# Fitting a minibinder to holo-[acyl-carrier-protein] synthase

This site on holo-[acyl-carrier-protein] synthase mixes greasy side chains with small hydroxyl groups and charges. Burying the greasy ones is favorable, but burying a polar group costs energy unless a new partner replaces the water it loses. A binder, here one of 93 residues, has to manage both. Every structure and every shift in binding described below is a computational prediction, unchecked by experiment.

Target sequence: MLSTGIDIIEIERIKKTINRYGNKFLNRIYSEKEIDYCHSKSNPYPSYAVRFAAKEAYIKYNEGLNGLNFKDIEIRNNQNGKPLLYIKGKKKKCSISLSHSRKNAVAVVIGGKN

Starting binder: SLSRAEKAVEIFKKYLEGNKKEVVKDLVKELNDIIAILQDDSTPEEEFDEVSVEEVSALPDEEFKKFLTAVFELLELFEGDNPKIDELIEKLQ

The two are predicted to dock like this:
Amino acid sequence: MLSTGIDIIEIERIKKTINRYGNKFLNRIYSEKEIDYCHSKSNPYPSYAVRFAAKEAYIKYNEGLNGLNFKDIEIRNNQNGKPLLYIKGKKKKCSISLSHSRKNAVAVVIGGKN
Amino acid sequence: SLSRAEKAVEIFKKYLEGNKKEVVKDLVKELNDIIAILQDDSTPEEEFDEVSVEEVSALPDEEFKKFLTAVFELLELFEGDNPKIDELIEKLQ
């Protein structure tokens, strides 16, 4: 059965949350690989925001967390920079698209659950 | 003019009336145009793949309704953020 999820988040909301809670927020929400990737950017906040939106989009696609933690929903980039979705270290076949403006980040997840 | 929610309802009505393929194609094009405009307006920090018309066309009607609603929510949030997005919003009227 095919399903979809879309989510949008304000980048400033993510920035404020990271500034307020620091590593407690980061380590709860993001994997170590995601944190390393985002910190490699000159401005890391859009990258954090799109990953948060991607996790929310997946949760909508999946109709809930179903025992997952946020960091179990992991966005990794391949050699070409393409975002791929991993769940507890296993690559998912569903498609993910990410983008952001100056203010907002969006993620779209579409596909079959197998 | 009509609110975003009222326009989404109008488009979903066209979809149910047998214009599914055309409505899906147009909506997916608008979403992919929004995504591309957003990426062009910002530092290219993230790669993006286009949303597939084929995958959206295969959604059950209730899932398509959720997708349509979410696209209109995107348009509302990005309204005034970029002139090209404002043009897309006008085109959906």
């Amino acid at each position: 059965m095919l399903s979809t999820g879309i989510d949008i988040i304000e980048i400033e909301r993510i920035k404020k949350t990271i500034n307020r809670y620091g590593n407690k927020f980061l380590n709860r929400i993001y994997s170590e690989k995601e944190i390393d990737y985002c910190h490699s950017k000159s401005n890391p906040y859009p990258s954090y925001a799109v990953r948060f939106a991607a996790k929310e989009a997946y949760i909508k696609y999946n109709e809930g967390l179903n025992g997952l933690n946020f960091k179990d929903i992991e966005i990794r980039n391949n050699q070409n920079g393409k975002p791929l979705l991993y769940i507890k270290g296993k690559k998912k076949k569903c498609s993910i698209s990410l983008s952001h403006s100056r203010k907002n980040a969006v993620a779209v997840v579409i596909g079959g659950k197998n | 003019s009509l609110s975003r929610a009222e326009k989404a309802v109008e488009i979903f009505k066209k979809y149910l009336e047998g214009n599914k393929k055309e409505v899906v194609k147009d909506l997916v094009k608008e979403l992919n145009d929004i995504i591309a405009i957003l990426q062009d307006d910002s530092t290219p920090e993230e790669e993006f793949d286009e949303v597939s018309v084929e995958e959206v066309s295969a959604l059950p009607d209730e899932e398509f309704k959720k997708f349509l609603t979410a696209v209109f929510e995107l348009l509302e949030l990005f309204e005034g953020d970029n002139p090209k997005i404002d043009e897309l919003i006008e085109k959906l009227q």

The starting binder cannot be placed reliably on the target. Each step modifies the running best and is compared with it. Residues belong to the binder unless labelled as the target's.

## Step 1

Q: What does Ile35Leu/Leu38Asn/Glu47Ser/Leu77Val do to the starting design?

A: Predicted binding is improved, and this becomes the running best. On helix 2, Leu35 rests against target Ser99 and Val106, while Asn38 meets target His100 and forms a backbone hydrogen bond with target Ser101. Val77 on helix 4 covers target Ile8, and loop residue Ser47 grazes the target from Asn80 to Pro83. No substitution earns the credit alone.

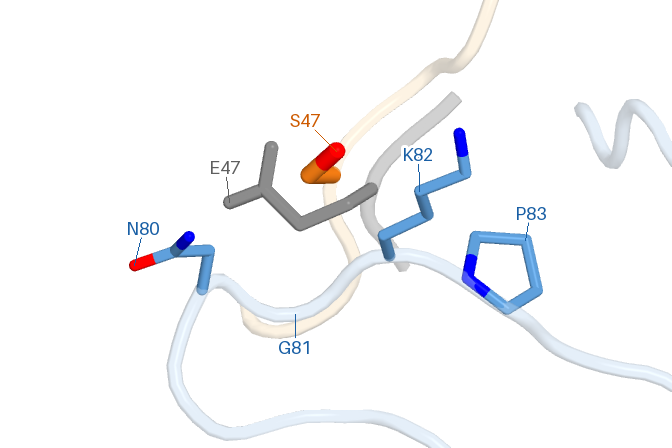
Glu47Ser near target Asn80, Gly81, Lys82 and Pro83, with the old side chain gray, the new one orange and target residues blue. Only one of the repeated predictions is pictured each time, with dashes for its possible hydrogen bonds; only those that persist from model to model count as bonds in the text.

## Step 2

Q: How does Phe67Leu/Val77Pro on helix 4 fare?

A: The pair is predicted to be severely damaging, leaving no reliable placement. Phe67 covers target Thr4 and Ile6, and Val77 covers target Ile8. Leucine offers less surface than the ring, and proline may distort the helix.

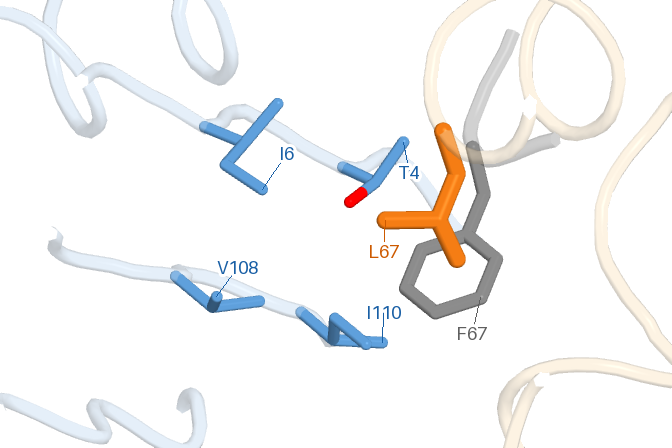
Phe67Leu beside target Thr4, Ile6, Val108 and Ile110.

## Step 3

Q: What follows from Asn38Phe/Gln39Val/Glu45Asp/Val56Phe?

A: Predicted binding is reduced, and the binder's position becomes uncertain. Valine cannot reproduce a side-chain hydrogen bond from Gln39 to target Ser99, and aspartate shortens the reach of Glu45 toward target Lys41. The rings may crowd target His100 and Ile110, which Asn38 and Val56 respectively touch.

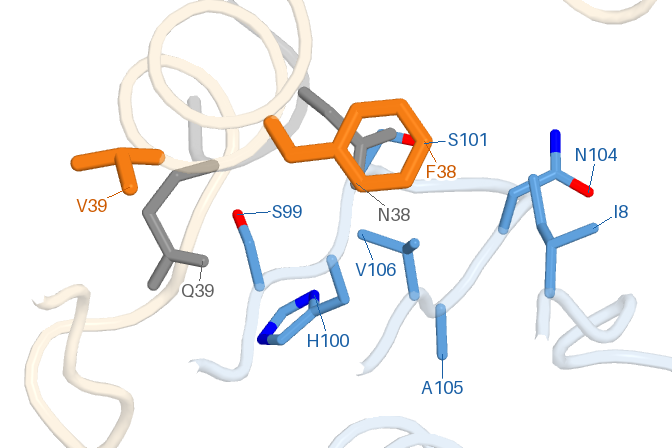
Asn38Phe/Gln39Val near target Ser99, His100, Ser101 and Asn104.

## Step 4

Q: What is the effect of Glu46Lys/Glu55Arg/Phe67Gln?

A: Predicted binding is greatly reduced, with no dependable model of the complex. Loop residue Glu46 forms a salt bridge with target Arg51, which lysine would likely repel. Glu55 on helix 3 hydrogen-bonds to target Ser95, and arginine may not fit there. Glutamine also replaces the nonpolar cover over target Ile6.

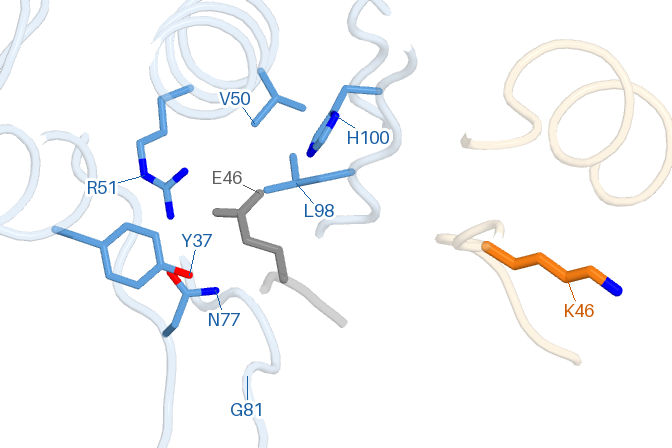
Glu46Lys, laid onto the earlier design's pose, near target Tyr37, Val50 and Arg51.

## Step 5

Q: What happens with Glu17Gly/Leu68Ala/Phe78Leu?

A: The set is predicted to be advantageous and becomes the running best. Positions 17 and 68 have no lasting target contact. On helix 4, Leu78 only brushes target Ile8 and Asn104 and loses the ring's contact with target Val106. Elsewhere, Leu35 gains target Ser97, and Thr43 hydrogen-bonds to target His100, so the benefit may come from a shift in seating.

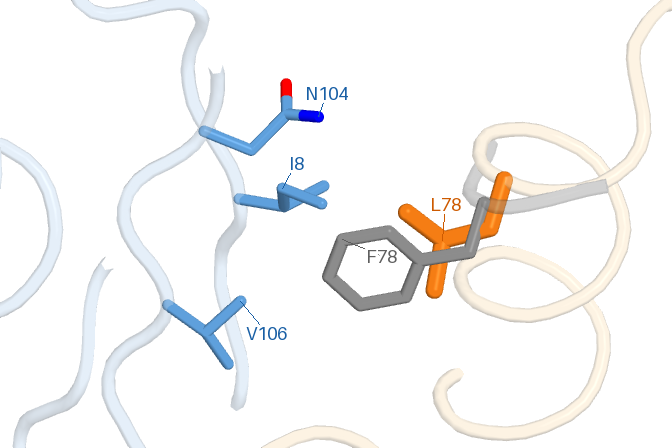
Phe78Leu beside target Ile8, Asn104 and Val106.

## Step 6

Q: Where does Leu35Met/Ile37Phe/Glu45Arg/Leu74Asn lead?

A: It is predicted to be highly damaging, and no clear placement survives. Arginine removes the Glu45 salt bridge to target Lys41, and asparagine is polar where Leu74 meets target Ile6, Ile8 and Val106. Methionine and phenylalanine may also disturb helix 2 along target Ser99 and Ser101.

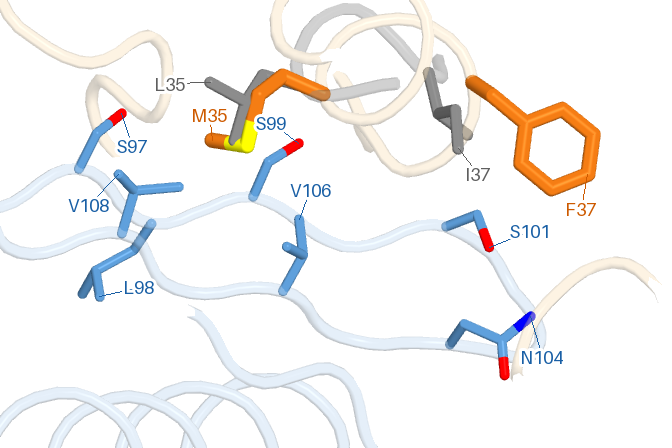
Leu35Met/Ile37Phe near target Ser97, Ser99, Ser101 and Val108.

## Step 7

Q: How does Gln39Met/Ser42Met/Glu46Asp/Phe48Leu compare?

A: Predicted binding is reduced. Asp46 hydrogen-bonds to target His100 but gives up glutamate's hydrogen bond to target Tyr37 and salt bridge to target Arg51, suggesting that length matters as well as charge. Met39 merely skims target Ser99, while Met42 and Leu48 find no regular partner.

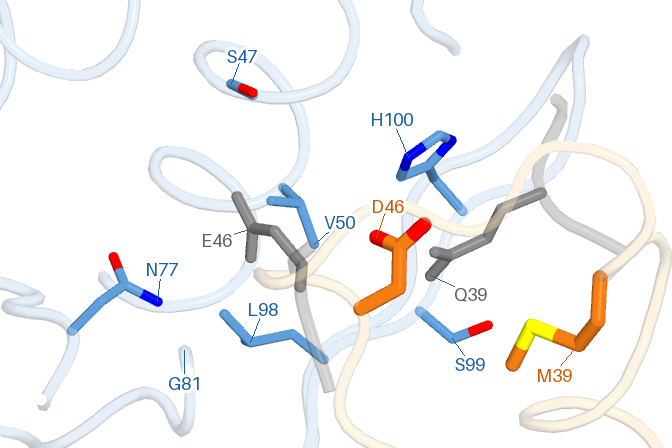
Glu46Asp/Gln39Met near target Ser47, Val50, Ser99 and His100.

## Step 8

Q: What comes of Leu16Glu/Gln39Val/Glu46Asp/Val51Glu?

A: Predicted binding is sharply reduced, and the arrangement is unresolved. The acid at 46 is again shortened, and a charge replaces Val51 against the nonpolar target Val108. Leu16 on helix 1 has no consistent target contact, so its replacement could act through the fold.

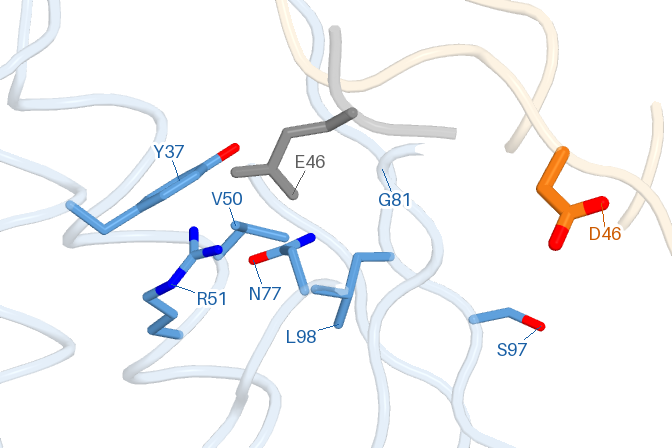
Glu46Asp, laid onto the earlier design's pose, near target Tyr37, Val50 and Arg51.

## Step 9

Q: What does Ile37Tyr/Glu63Lys/Phe67Asn bring?

A: The combination is predicted to be very damaging, with no trustworthy placement. The binder's Glu63 lies near the target's Glu63, so lysine might relieve repulsion. However, the substitutions also put at risk its hydrogen bond to the target Thr4 backbone, the cover from Phe67, and the fit of Ile37 against target Ser101.

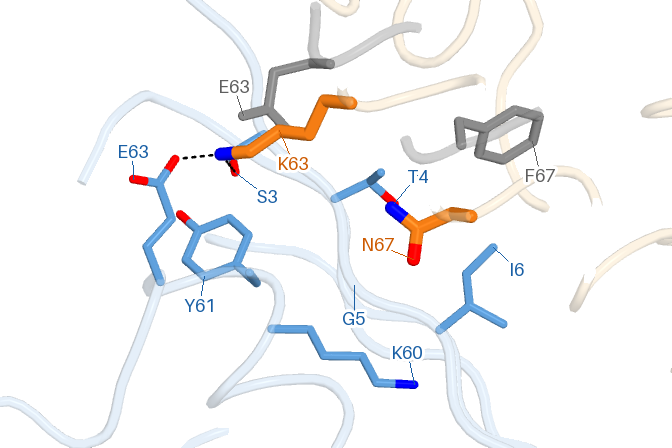
Glu63Lys/Phe67Asn near target Ser3, Thr4, Ile6 and Glu63.

## Step 10

Q: What is the result of Leu31Ile/Leu35Ile/Glu45Met?

A: Predicted binding is greatly reduced. Ile31 still meets target Val108, but Ile35 keeps only target Ser99, losing target Ser97 and Val108. Branching closer to the backbone may suit this spot poorly. Met45 also trades the salt bridge with target Lys41 for contact with target Ser99.

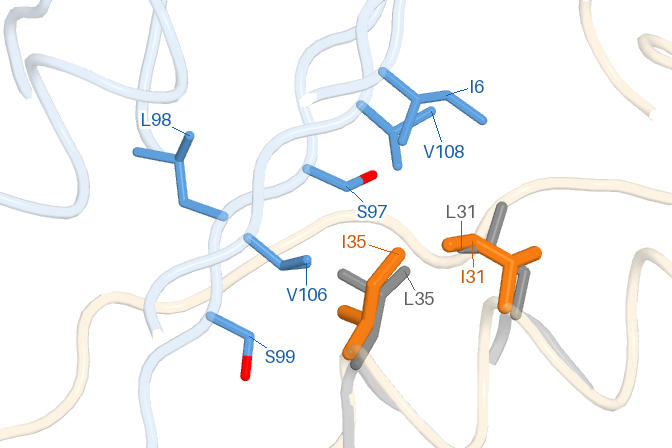
Leu35Ile/Leu31Ile near target Ser97, Ser99, Val106 and Val108.

## Step 11

Q: How does the binder respond to Leu35Val/Gln39Asn/Glu55Ser/Leu78Lys?

A: These are predicted to be heavily damaging, and its placement becomes unreliable. Valine and serine probably fall short of target Val108 and Ile110, which Leu35 and Glu55 respectively reach. Lysine would put a charge beside target Ile8.

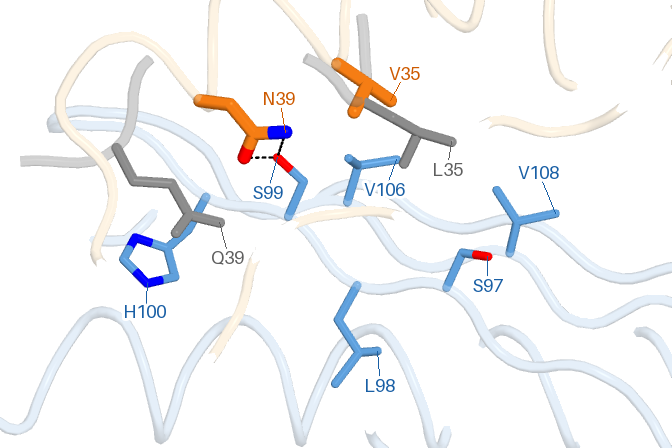
Leu35Val/Gln39Asn near target Ser97, Ser99, His100 and Val108.

## Step 12

Q: What does Gln39Ala/Ser42Glu/Glu62Lys/Ala70Ser change?

A: Predicted binding is improved, giving a new running best. Where Gln39 only grazes target His100, Ala39 settles against target Ser101 and Arg102, perhaps because a small side chain allows a closer approach. Ser70 keeps the contact with target Ile6, Lys62 lightly touches target Glu63, and Glu42 has no stable partner. Leu31 gains target Ile6 and Leu78 firms up on target Ile8, although Glu46 loses its hydrogen bond to target Tyr37.

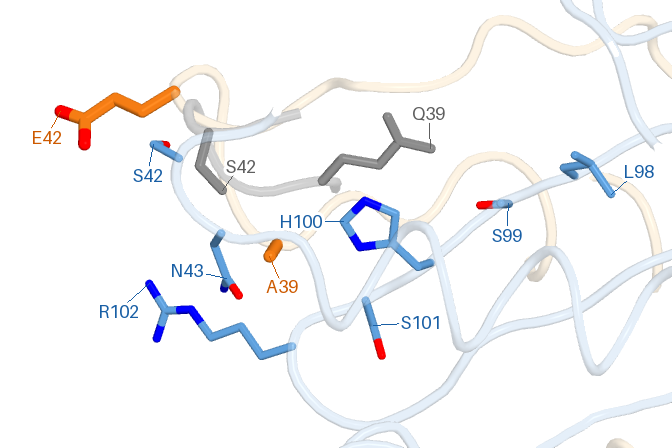
Gln39Ala/Ser42Glu near target Asn43, His100, Ser101 and Arg102.

## Step 13

Q: What happens with Leu31Ile/Leu35Val/Glu45Lys/Phe67Ile?

A: Predicted binding is drastically reduced, and no convincing complex emerges. Side chains that branch near the backbone replace Leu31, Leu35 and Phe67, and may cover target Ile6 and Val108 less well. Glu45 only brushes the target in the running best, so the part played by its charge reversal is unclear.

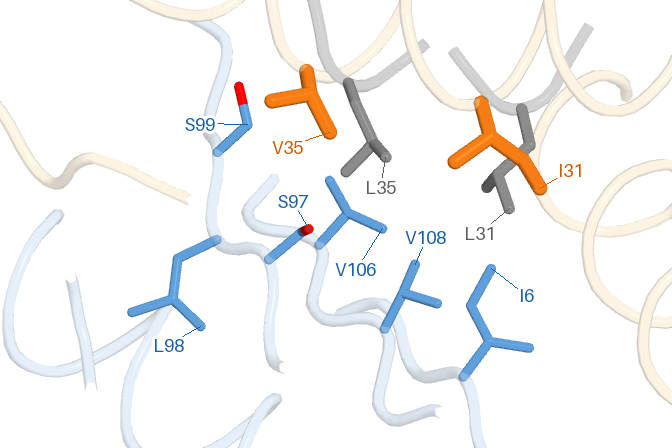
Leu35Val/Leu31Ile near target Ile6, Ser99 and Val108.

## Step 14

Q: How does Glu10Lys/Glu30Met, on helices 1 and 2, fare?

A: It is predicted to be advantageous and is carried forward as the running best. Neither position has a lasting target contact, before or after, so any effect is probably indirect. Asn38 gains hydrogen bonds to target Ser99, Leu35 exchanges target Ser97 for target Val106, and Ile37 loses its contacts with target Ser99 and Ser101.

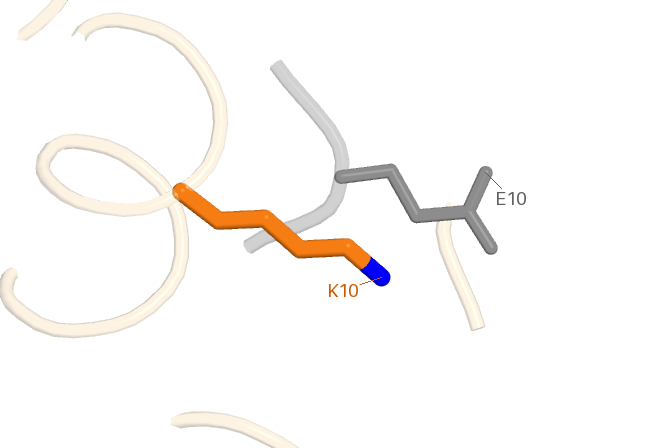
Glu10Lys, with the old binder laid onto the new pose and no target residue close enough to draw.

## Step 15

Q: What follows from Ala39Arg/Lys66Asn/Phe67Met/Asp81Phe?

A: Predicted binding is reduced. Asn66 loses lysine's hydrogen bonds to the backbone of target Thr4 and Lys60, and Met67 only skims target Thr4 and Ile6. Arg39 loses alanine's backbone hydrogen bond to target Ser99. Phe81 gains contact with target Lys103, apparently too little to compensate.

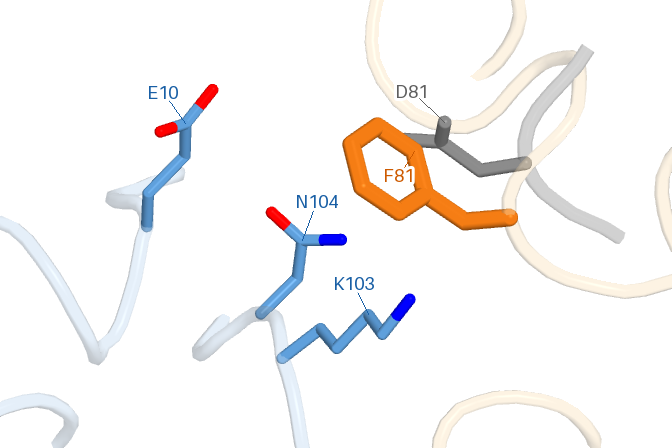
Asp81Phe near target Glu10, Lys103 and Asn104.

## Step 16

Q: What is the effect of Asn38Asp/Glu63Leu/Lys66Glu/Val71Glu?

A: The set is predicted to be severely damaging, leaving the position in doubt. Asn38 hydrogen-bonds to target Ser99, Ser101 and Asn104, and aspartate lacks its donor group. Leu63 and Glu66 likewise cannot offer side-chain hydrogen bonds to the target Thr4 backbone, and Glu71 would bring charge near target Ile6.

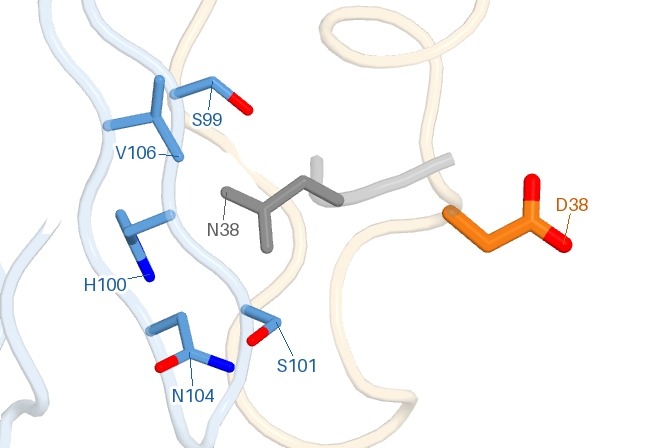
Asn38Asp, laid onto the earlier design's pose, near target Ser99, His100, Ser101 and Asn104.

## Step 17

Q: Where does Leu74Phe/Leu78Ser/Asp81Lys lead?

A: Predicted binding is greatly reduced. Phe74 keeps target Ile8 but loses target Val106, Ser78 lets go of target Ile8 and Asn104, and Lys81 finds no partner. The leucines probably fit this patch better than a ring paired with a small hydroxyl group.

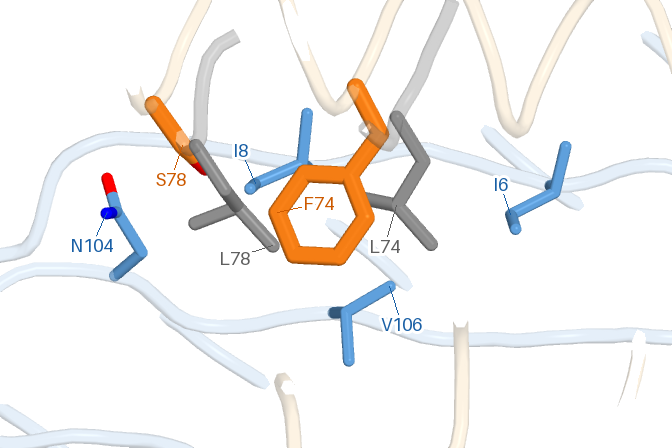
Leu74Phe/Leu78Ser near target Ile6, Ile8, Asn104 and Val106.

## Step 18

Q: What does Val23Thr/Asp41His do?

A: The pair is predicted to be tolerated, with binding essentially unchanged, so the running best stays. Position 23 has no regular target contact. His41 loses aspartate's hydrogen bond and salt bridge to target Arg102, and the Glu42 bridge to that arginine also goes. These links seem dispensable, perhaps because water competes for them.

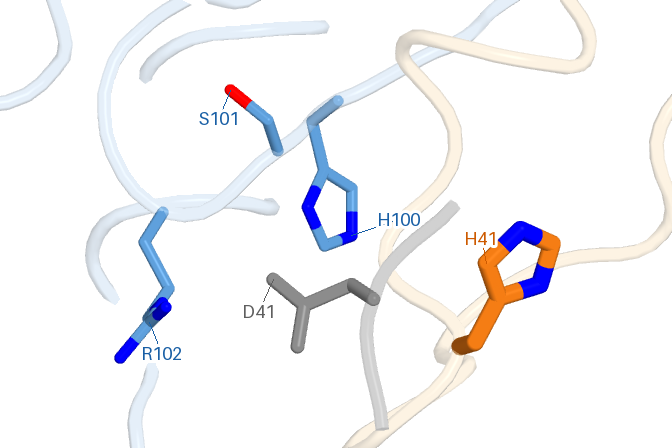
Asp41His near target His100, Ser101 and Arg102.

## Step 19

Q: What comes of Leu35His/Glu45Asn/Glu46Trp/Lys66Phe?

A: Predicted binding is sharply reduced, with no credible placement. Histidine brings polarity to where Leu35 meets target Val106 and Val108, and asparagine shortens the residue that reaches target Ser42. Tryptophan cannot form the salt bridge with target Arg51, nor phenylalanine the side-chain hydrogen bonds of Lys66. Any of these could contribute.

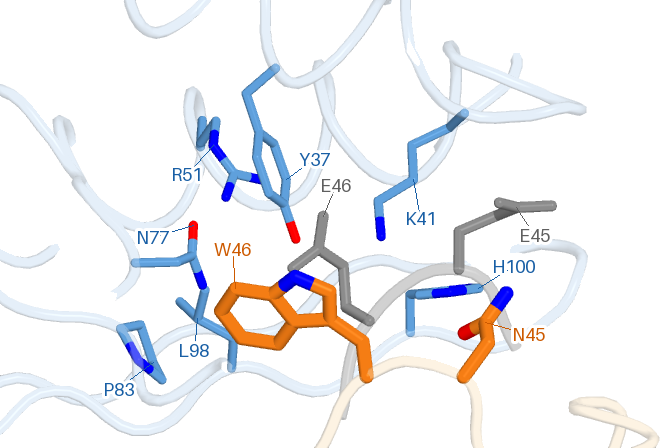
Glu46Trp/Glu45Asn, laid onto the earlier design's pose, near target Tyr37, Lys41, Arg51 and His100.

## What this target wants

The best design overall comes from step 14 and carries the substitutions of steps 1, 5, 12 and 14. Its predicted binding is greatly improved over the start, and its interface is modelled with confidence.

Final binder: SLSRAEKAVKIFKKYLGGNKKEVVKDLVKMLNDILAINADDETPEESFDEVSVEEVSALPDKEFKKFATSVFELLEVLEGDNPKIDELIEKLQ

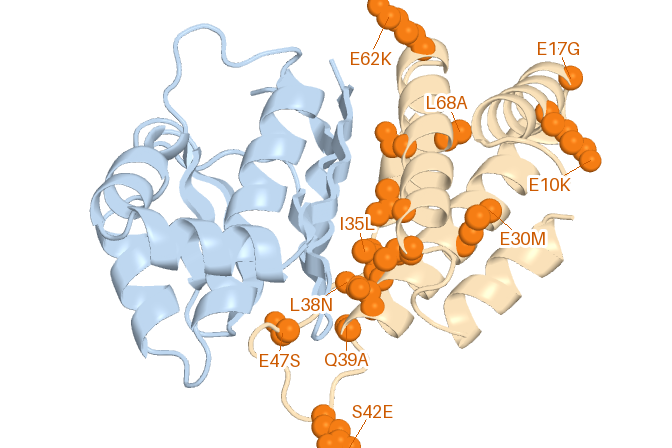
The final complex, with the target pale blue, the binder pale orange and side chains that differ from the start as orange spheres.

Because substitutions come in groups, preferences at single positions are inferences. The predictions favor nonpolar cover across the target's strands: Leu31, Leu35 and Val51 on target Val108, Val56 and Leu59 on target Ile110, Phe67 on target Thr4 and Ile6, and Leu74, Val77 and Leu78 on target Ile8. Shape appears to matter, since every variant replacing Leu35 or Phe67 fares worse, even with another hydrophobic residue.

Around that surface, the predictions favor polar groups with the right reach. Asn38, beside a small Ala39, bonds along target Ser99 to Asn104. Glu45 and Glu46 engage the region of target Lys41 to Arg51, and Glu63 and Lys66 hold the target Thr4 backbone. The salt bridges to target Arg102 look optional.

The predictions argue against putting charge on the hydrophobic patch, shortening or reversing the acid at 46, removing the hydrogen-bond donors at 38 and 66, and placing proline in helix 4.